# Side-chain changes in a minibinder against FmdE

A histidine, set where a loop runs into a β-strand, marked the middle of the site studied here. The target was FmdE, a Terrabacteria-group protein of the molybdenum formylmethanofuran dehydrogenase operon, and the sequence may represent one domain. All structures and binding effects came from computation, not measurement.

Target sequence: MRTFEEDLQAAVAYHGHLCSGMILGVRMARLGLRELGIDEPRNYRDLIVYVEMDRCATDAVGVVTGCTPGRRRLKIIDYGKMAATFVDLASGRAVRVAARGAHFPPEGADLQAFWQELPDTEIFKCQPVQLDIPAEDLPGKPLHTVTCTRCGERVHDRRELVVDGEVLCRACARGAYYNVR

Starting minibinder: GVKEAKKELVEFMQKAFLESEEVKSVEYKDNILTINSKGGTSEPNFEQVSKPYYVRGLKQMMGDERKLLSEENRKRFDELFDKLLEEVKLANQ

In silico complex, binder last:
Amino acid sequence: MRTFEEDLQAAVAYHGHLCSGMILGVRMARLGLRELGIDEPRNYRDLIVYVEMDRCATDAVGVVTGCTPGRRRLKIIDYGKMAATFVDLASGRAVRVAARGAHFPPEGADLQAFWQELPDTEIFKCQPVQLDIPAEDLPGKPLHTVTCTRCGERVHDRRELVVDGEVLCRACARGAYYNVR
Amino acid sequence: GVKEAKKELVEFMQKAFLESEEVKSVEYKDNILTINSKGGTSEPNFEQVSKPYYVRGLKQMMGDERKLLSEENRKRFDELFDKLLEEVKLANQ
Repeated sequence: MRTFEEDLQAAVAYHGHLCSGMILGVRMARLGLRELGIDEPRNYRDLIVYVEMDRCATDAVGVVTGCTPGRRRLKIIDYGKMAATFVDLASGRAVRVAARGAHFPPEGADLQAFWQELPDTEIFKCQPVQLDIPAEDLPGKPLHTVTCTRCGERVHDRRELVVDGEVLCRACARGAYYNVR
Repeated sequence: GVKEAKKELVEFMQKAFLESEEVKSVEYKDNILTINSKGGTSEPNFEQVSKPYYVRGLKQMMGDERKLLSEENRKRFDELFDKLLEEVKLANQ
């Protein structure tokens, strides 16, 4: 486990600036890892993290844990909440860490000084949780791939639909988030 | 062991899927089983069978392919997948 200062420095270097979200994200991740007894998270391939927002804290959690979306170990379930769930696939244990929302620094405050005075128990609650990770969301290389019969594009990890016996990507079956001009 | 159980499963699938009228071709290369059927092409990947959860996940994701098999071949499919799972569990102890 790196020190808090090492984790914060790495997170800020990755993200580009210091903010409360970065500080809270680093502390949240370190707390979740401590609760699971994971000392070397960046070398632990059975760790999955769900983050409930797509903001600064998400980058911090990624840097501290070494979990990334592209390796399918950091997943965003966007509830708009400062919260993350740390899952150990080997043991089946999971802990959700969520900000209580009871504190915020005044405008212009020294952010590090402000948050440093508050213990983890004042900032976060920890909740042992249970969840089932869908097989199609497991980390690693794609386990299953199909080809859309309409557009010819490849679809990984059961993101396809079967419509009247025809294998289709979601865009061909239901419409895309974009319109081809 | 794991290697033998995986080989047995893959060799069975190469034959069993071709017994279906819905299947045009089956190829296994570089740990990828390519099943080309009337409904489309799928490519289950057998490279990552090092953990029990990968084996379980792969079996589950092949649910649609499994439906192409006869009742007898479905039973054998399940047996061979379970055999692979057990070998992987033993290897992880």

The binder's third strand paired with the target's backbone at L143, T145 and T147. Its second helix lay across the target's A135, L138, L143, R158 and that histidine, H144. Each variant was made from the running best, initially the starting design, and compared with it.

## M61L

Computationally, the binder carrying M61L bound favorably compared with the starting design. In the second helix, methionine had rested against the target's E136, L143, H144 and R158. Leucine kept these neighbors and added A135, although the backbone hydrogen bonds from this position were lost. Elsewhere, the binder's G39 and L58 lost contact with the target. A branched, less flexible hydrophobic side chain may have fitted the site better. M61L was carried forward.

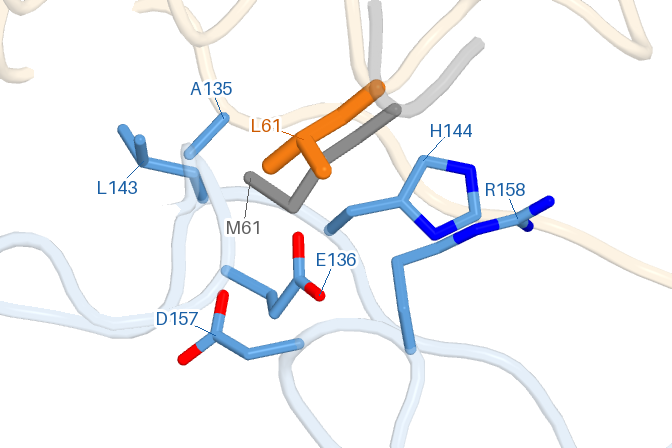
M61L beside the target's A135, E136, L143, H144 and R158, with the old side chain gray, the new one orange and target residues blue. In every panel, a dashed line is a polar contact in that particular model; the text goes by what most predictions agree on, which may be fewer bonds.

## E47D and K51Y

In our computational screen, E47D with K51Y was predicted to weaken binding. These loop residues had formed salt bridges, E47 with the target's K141 and K51 with its D46. The variant could not be placed reliably on the target. Shortening the acid or removing the positive charge could have been responsible, and both mutations were discarded.

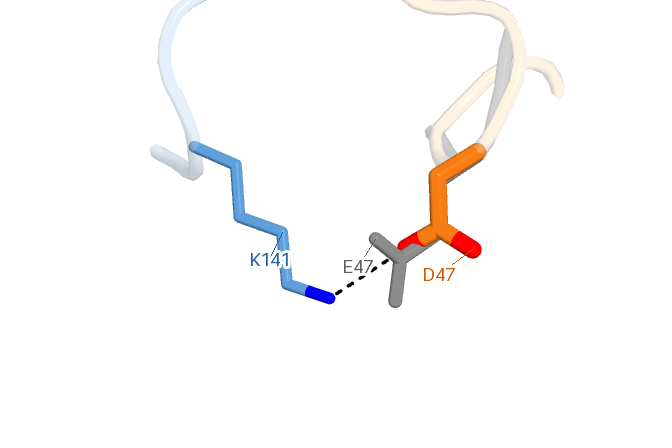
E47D near the target's K141.

## Q60I

With Q60I made, the binder was predicted to bind the target better. Both glutamine and isoleucine lay against the target's A135 from the second helix, and the binder's P44 now also met the target's H144. A nonpolar side chain was plausibly the better partner for alanine's methyl group. Q60I joined the running best.

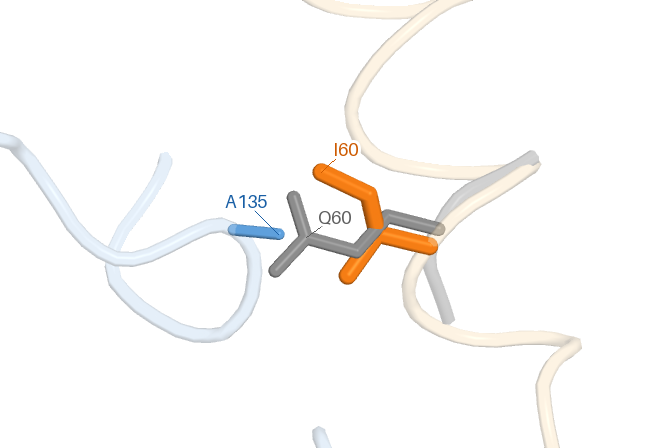
Q60I beside the target's A135.

## P44N and D64R

Given P44N and D64R, the variant was expected to surpass the running best in binding. In the third strand, asparagine only grazed the target's H144, against which proline had rested. In the second helix, arginine gave up aspartate's salt bridge to the target's R158 and sat near that like charge, but formed a new bridge to E160 and lay against V162. The binder's I60 and L61 also gained backbone hydrogen bonds. Arginine's reach may have helped, although neither mutation was tested alone. Both were kept.

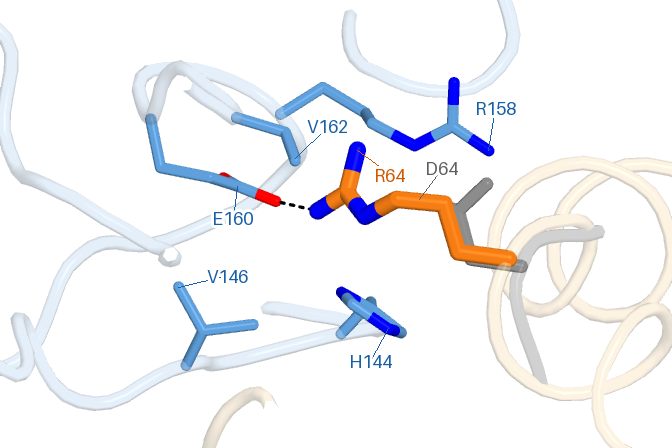
D64R among the target's H144, R158, E160 and V162.

## Y53R and L58V

Computationally, the binder carrying Y53R and L58V, both in the second helix, bound favorably compared with the running best. Arginine preserved tyrosine's contacts with the target's L89 and L138, presumably through its long aliphatic stem, and traded a hydrogen bond to D46 for one to the L89 backbone. Valine, like leucine, touched the target's L143. The contacts did not reveal which mutation mattered more, and both were retained.

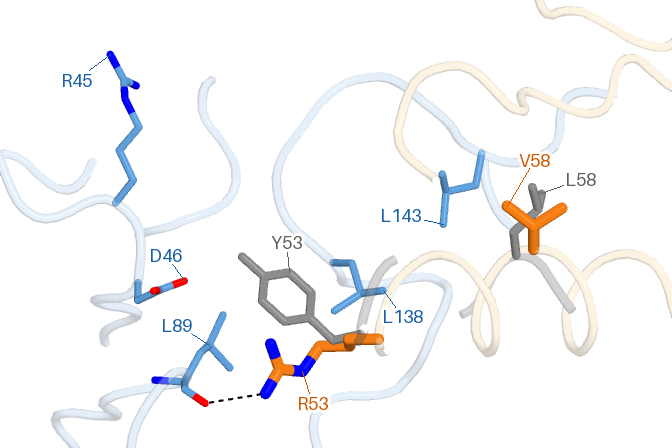
Y53R and L58V with the target's D46, L89, L138 and L143.

## L61R

In our computational screen, L61R was predicted to weaken binding greatly. Leucine had nestled among the target's A135, E136, L143, H144 and R158, whereas arginine yielded no dependable model of the complex. A long, positively charged side chain was probably hard to accommodate beside L143 and R158. Leucine stayed.

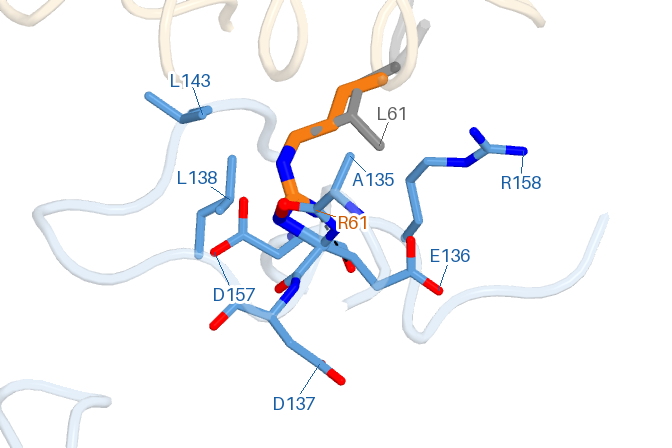
L61R among the target's A135, E136, L143 and R158.

## L61S

With L61S made, the binder was predicted to bind much worse. Serine kept the backbone hydrogen bond to the target's H144 and still touched R158, but no longer reached A135, E136 or L143. The binder's Y54 and I60 also lost contacts, and new ones to the target's V167 evidently did not compensate. Serine seemed too small and polar to fill the space, and it was not kept.

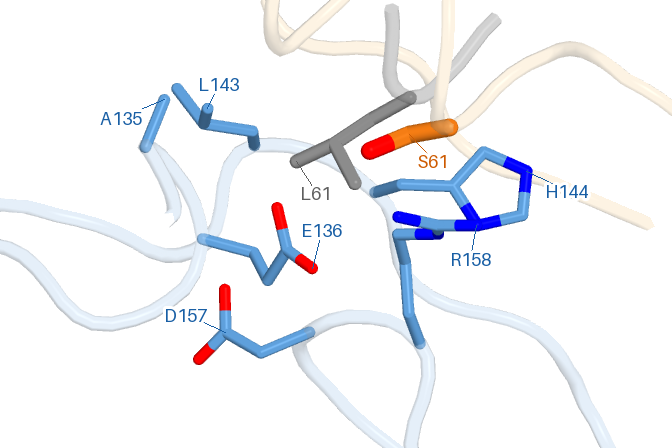
L61S with the target's A135, E136, L143, H144 and R158.

## G39L and L61T

Given G39L and L61T, the variant was expected to fall far short of the running best in binding. Loop position 39 stayed at the fringe of the interface with either residue. Threonine kept most of leucine's neighbors but missed the target's A135. The binder's Y54 and V58 came away from the target's L143, and T41 lost its strand pairing. Poorer hydrophobic filling would agree with the serine result, though G39L may have contributed. Neither mutation was retained.

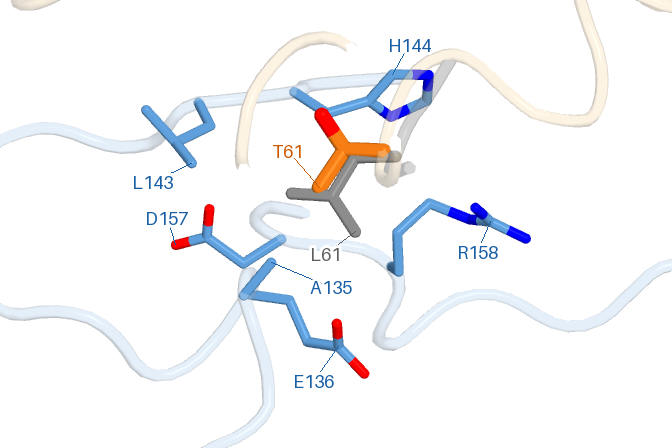
L61T with the target's A135, E136, L143, H144 and R158.

## L61M

Computationally, the binder carrying L61M bound unfavorably compared with the running best. The restored methionine made all of leucine's contacts and also reached the target's D157, so the contacts did not explain the loss. As with M61L, leucine's shape or lower flexibility may have been the advantage. Leucine remained.

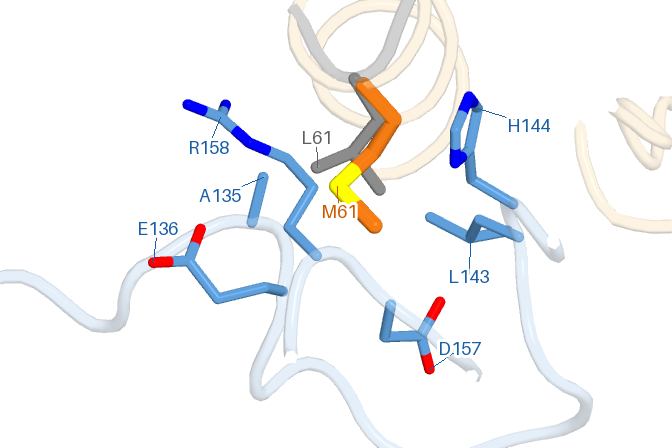
L61M beside the target's L143, H144, D157 and R158.

## E43K and M62K

In our computational screen, E43K with M62K was predicted to weaken binding sharply. E43, in the third strand, had paired with the target's T145 backbone and formed a salt bridge with R154, while M62, in the second helix, had only brushed H144. No reliable binding arrangement emerged. Repulsion between lysine 43 and the target's R154 was a plausible cause, but M62K could not be excluded. Both were dropped.

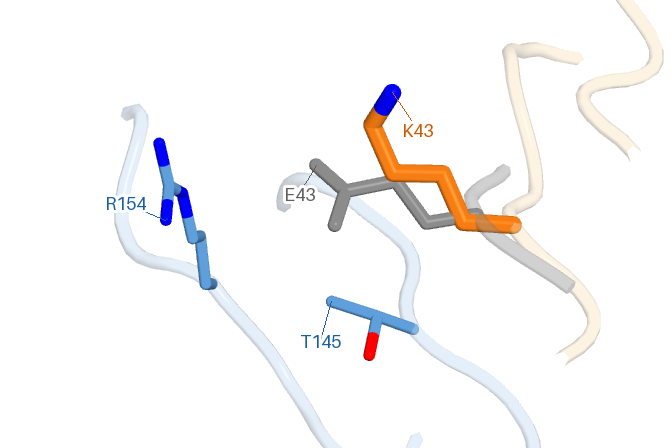
E43K near the target's T145 and R154.

## E47W and Q48E

With E47W and Q48E made, the binder was predicted to bind worse. Both loop residues had held the target's K141, E47 by a salt bridge and Q48 by a hydrogen bond to its backbone. Tryptophan scarcely reached K141, and glutamate 48, lacking glutamine's amide donor, made no lasting contact. Losing this grip probably explained the result, and the running best stood.

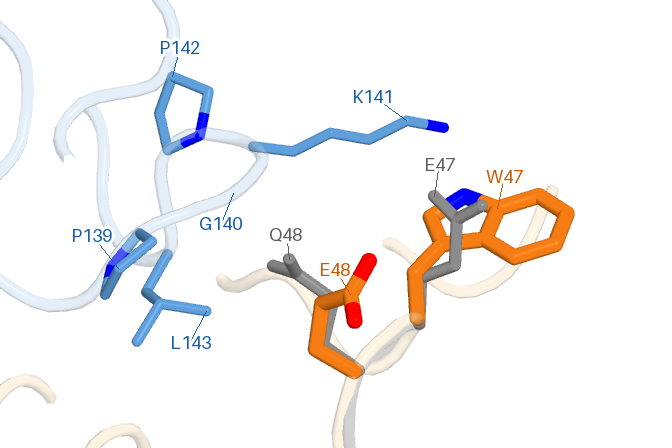
E47W and Q48E beside the target's loop from P139 to L143.

## T41V and G63A

Given T41V and G63A, the variant was expected to roughly equal the running best in binding. Valine preserved the third strand's hydrogen bonding to the target's T147, which used the backbone and needed no hydroxyl. In the second helix, glycine had only skimmed the target's R158, and alanine made no stable contact. The pair was not adopted.

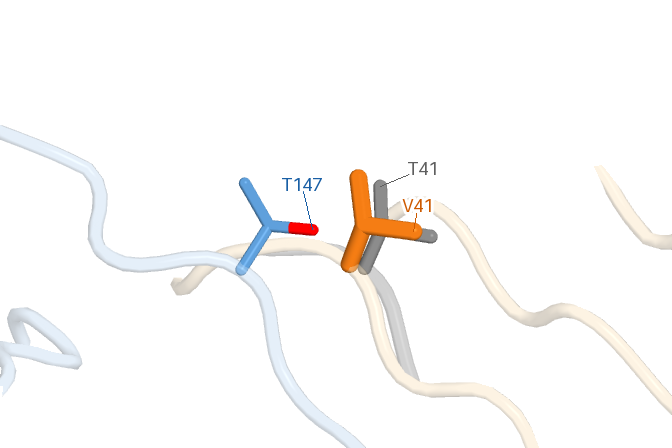
T41V beside the target's T147.

## E65L

Computationally, the binder carrying E65L bound very unfavorably compared with the running best. From the second helix, glutamate had both lain against the target's H144 and hydrogen-bonded to it. With leucine, the complex could not be modelled with confidence. This suggested that the histidine needed a polar partner here, and E65 was kept.

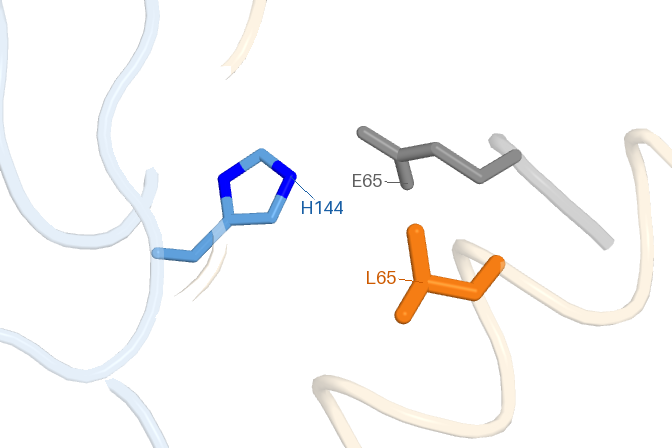
E65L near the target's H144, with the variant laid onto the earlier design's pose.

## E43S and Q48S

In our computational screen, E43S with Q48S was predicted to weaken binding greatly. Position 43 lost both the salt bridge to the target's R154 and its backbone pairing with T145, while position 48 let go of K141. The serines were probably too short to replace the original side-chain interactions, though their separate effects were unknown. Both were rejected.

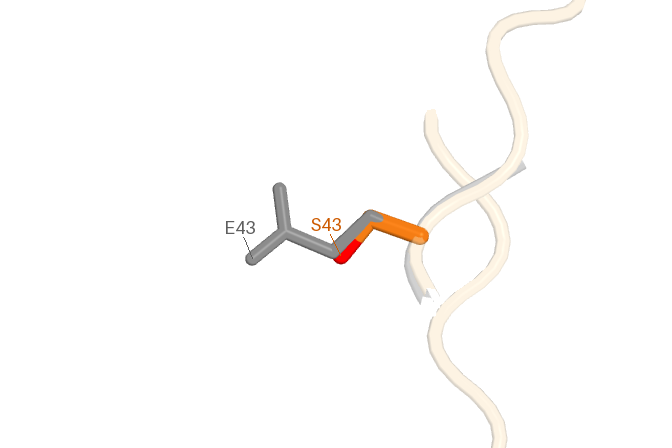
E43S, with the old binder laid onto the new pose and no target residue close enough to be drawn.

## L61M and M62F

With L61M and M62F made, the binder was predicted to bind much worse. Methionine 61 touched the target's D157 but missed A135, and phenylalanine 62 found no steady partner. The binder's R53 lost the target's L138 and R64 lost its salt bridge to E160, despite new contacts elsewhere. Since L61M alone had cost less, M62F probably added to the penalty. Neither was kept.

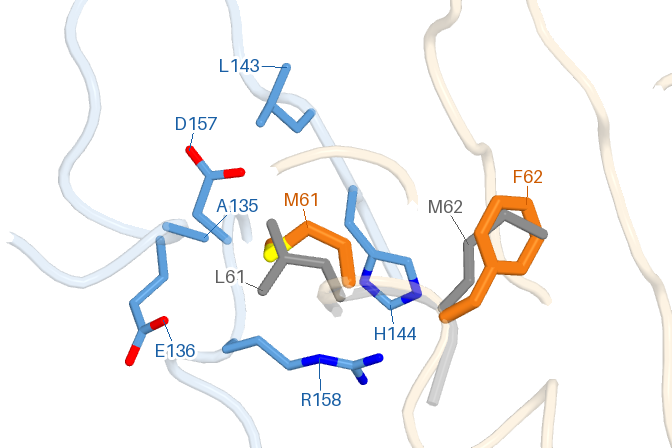
L61M and M62F with the target's A135, L143, H144, D157 and R158.

## The resulting design

The best design overall carried P44N, Y53R, L58V, Q60I, M61L and D64R. Its interface was modelled with confidence, and it was predicted to bind far better than the starting design.

Final sequence: GVKEAKKELVEFMQKAFLESEEVKSVEYKDNILTINSKGGTSENNFEQVSKPRYVRGVKILMGRERKLLSEENRKRFDELFDKLLEEVKLANQ

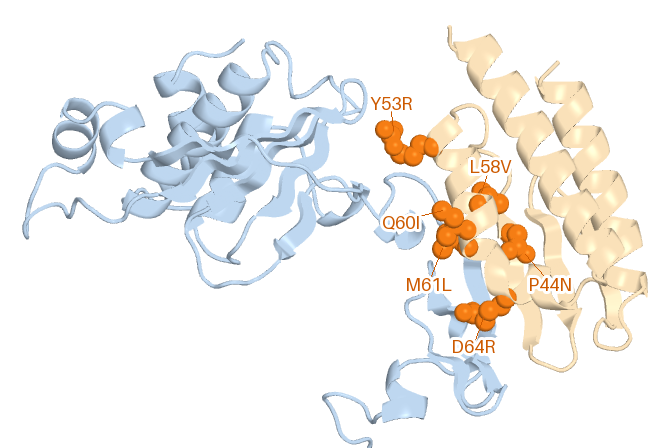
The whole final complex, with the target pale blue, the binder pale orange and side chains that differ from the start as orange spheres.

## What FmdE wants from a binder

The predictions favored a strand that paired with the target's backbone through binder positions 41, 43 and 45, beside a helix that covered the target's A135 and L143. Leucine was preferred at binder position 61 and isoleucine at 60, with Y54 and V58 completing the hydrophobic cover.

Around this core, the favored design used polar side chains with enough reach: E43 for the target's R154, E47 and Q48 for its K141, and E65 for its H144. Arginines at binder positions 53 and 64 served the target's L89 and E160, although each arrived with another mutation.

The predictions argued against small, polar or charged residues at position 61 and against leucine at 65. Less directly, from paired mutations, they disfavored replacing E43, E47, Q48 or M62. Extra contacts alone did not ensure better predicted binding.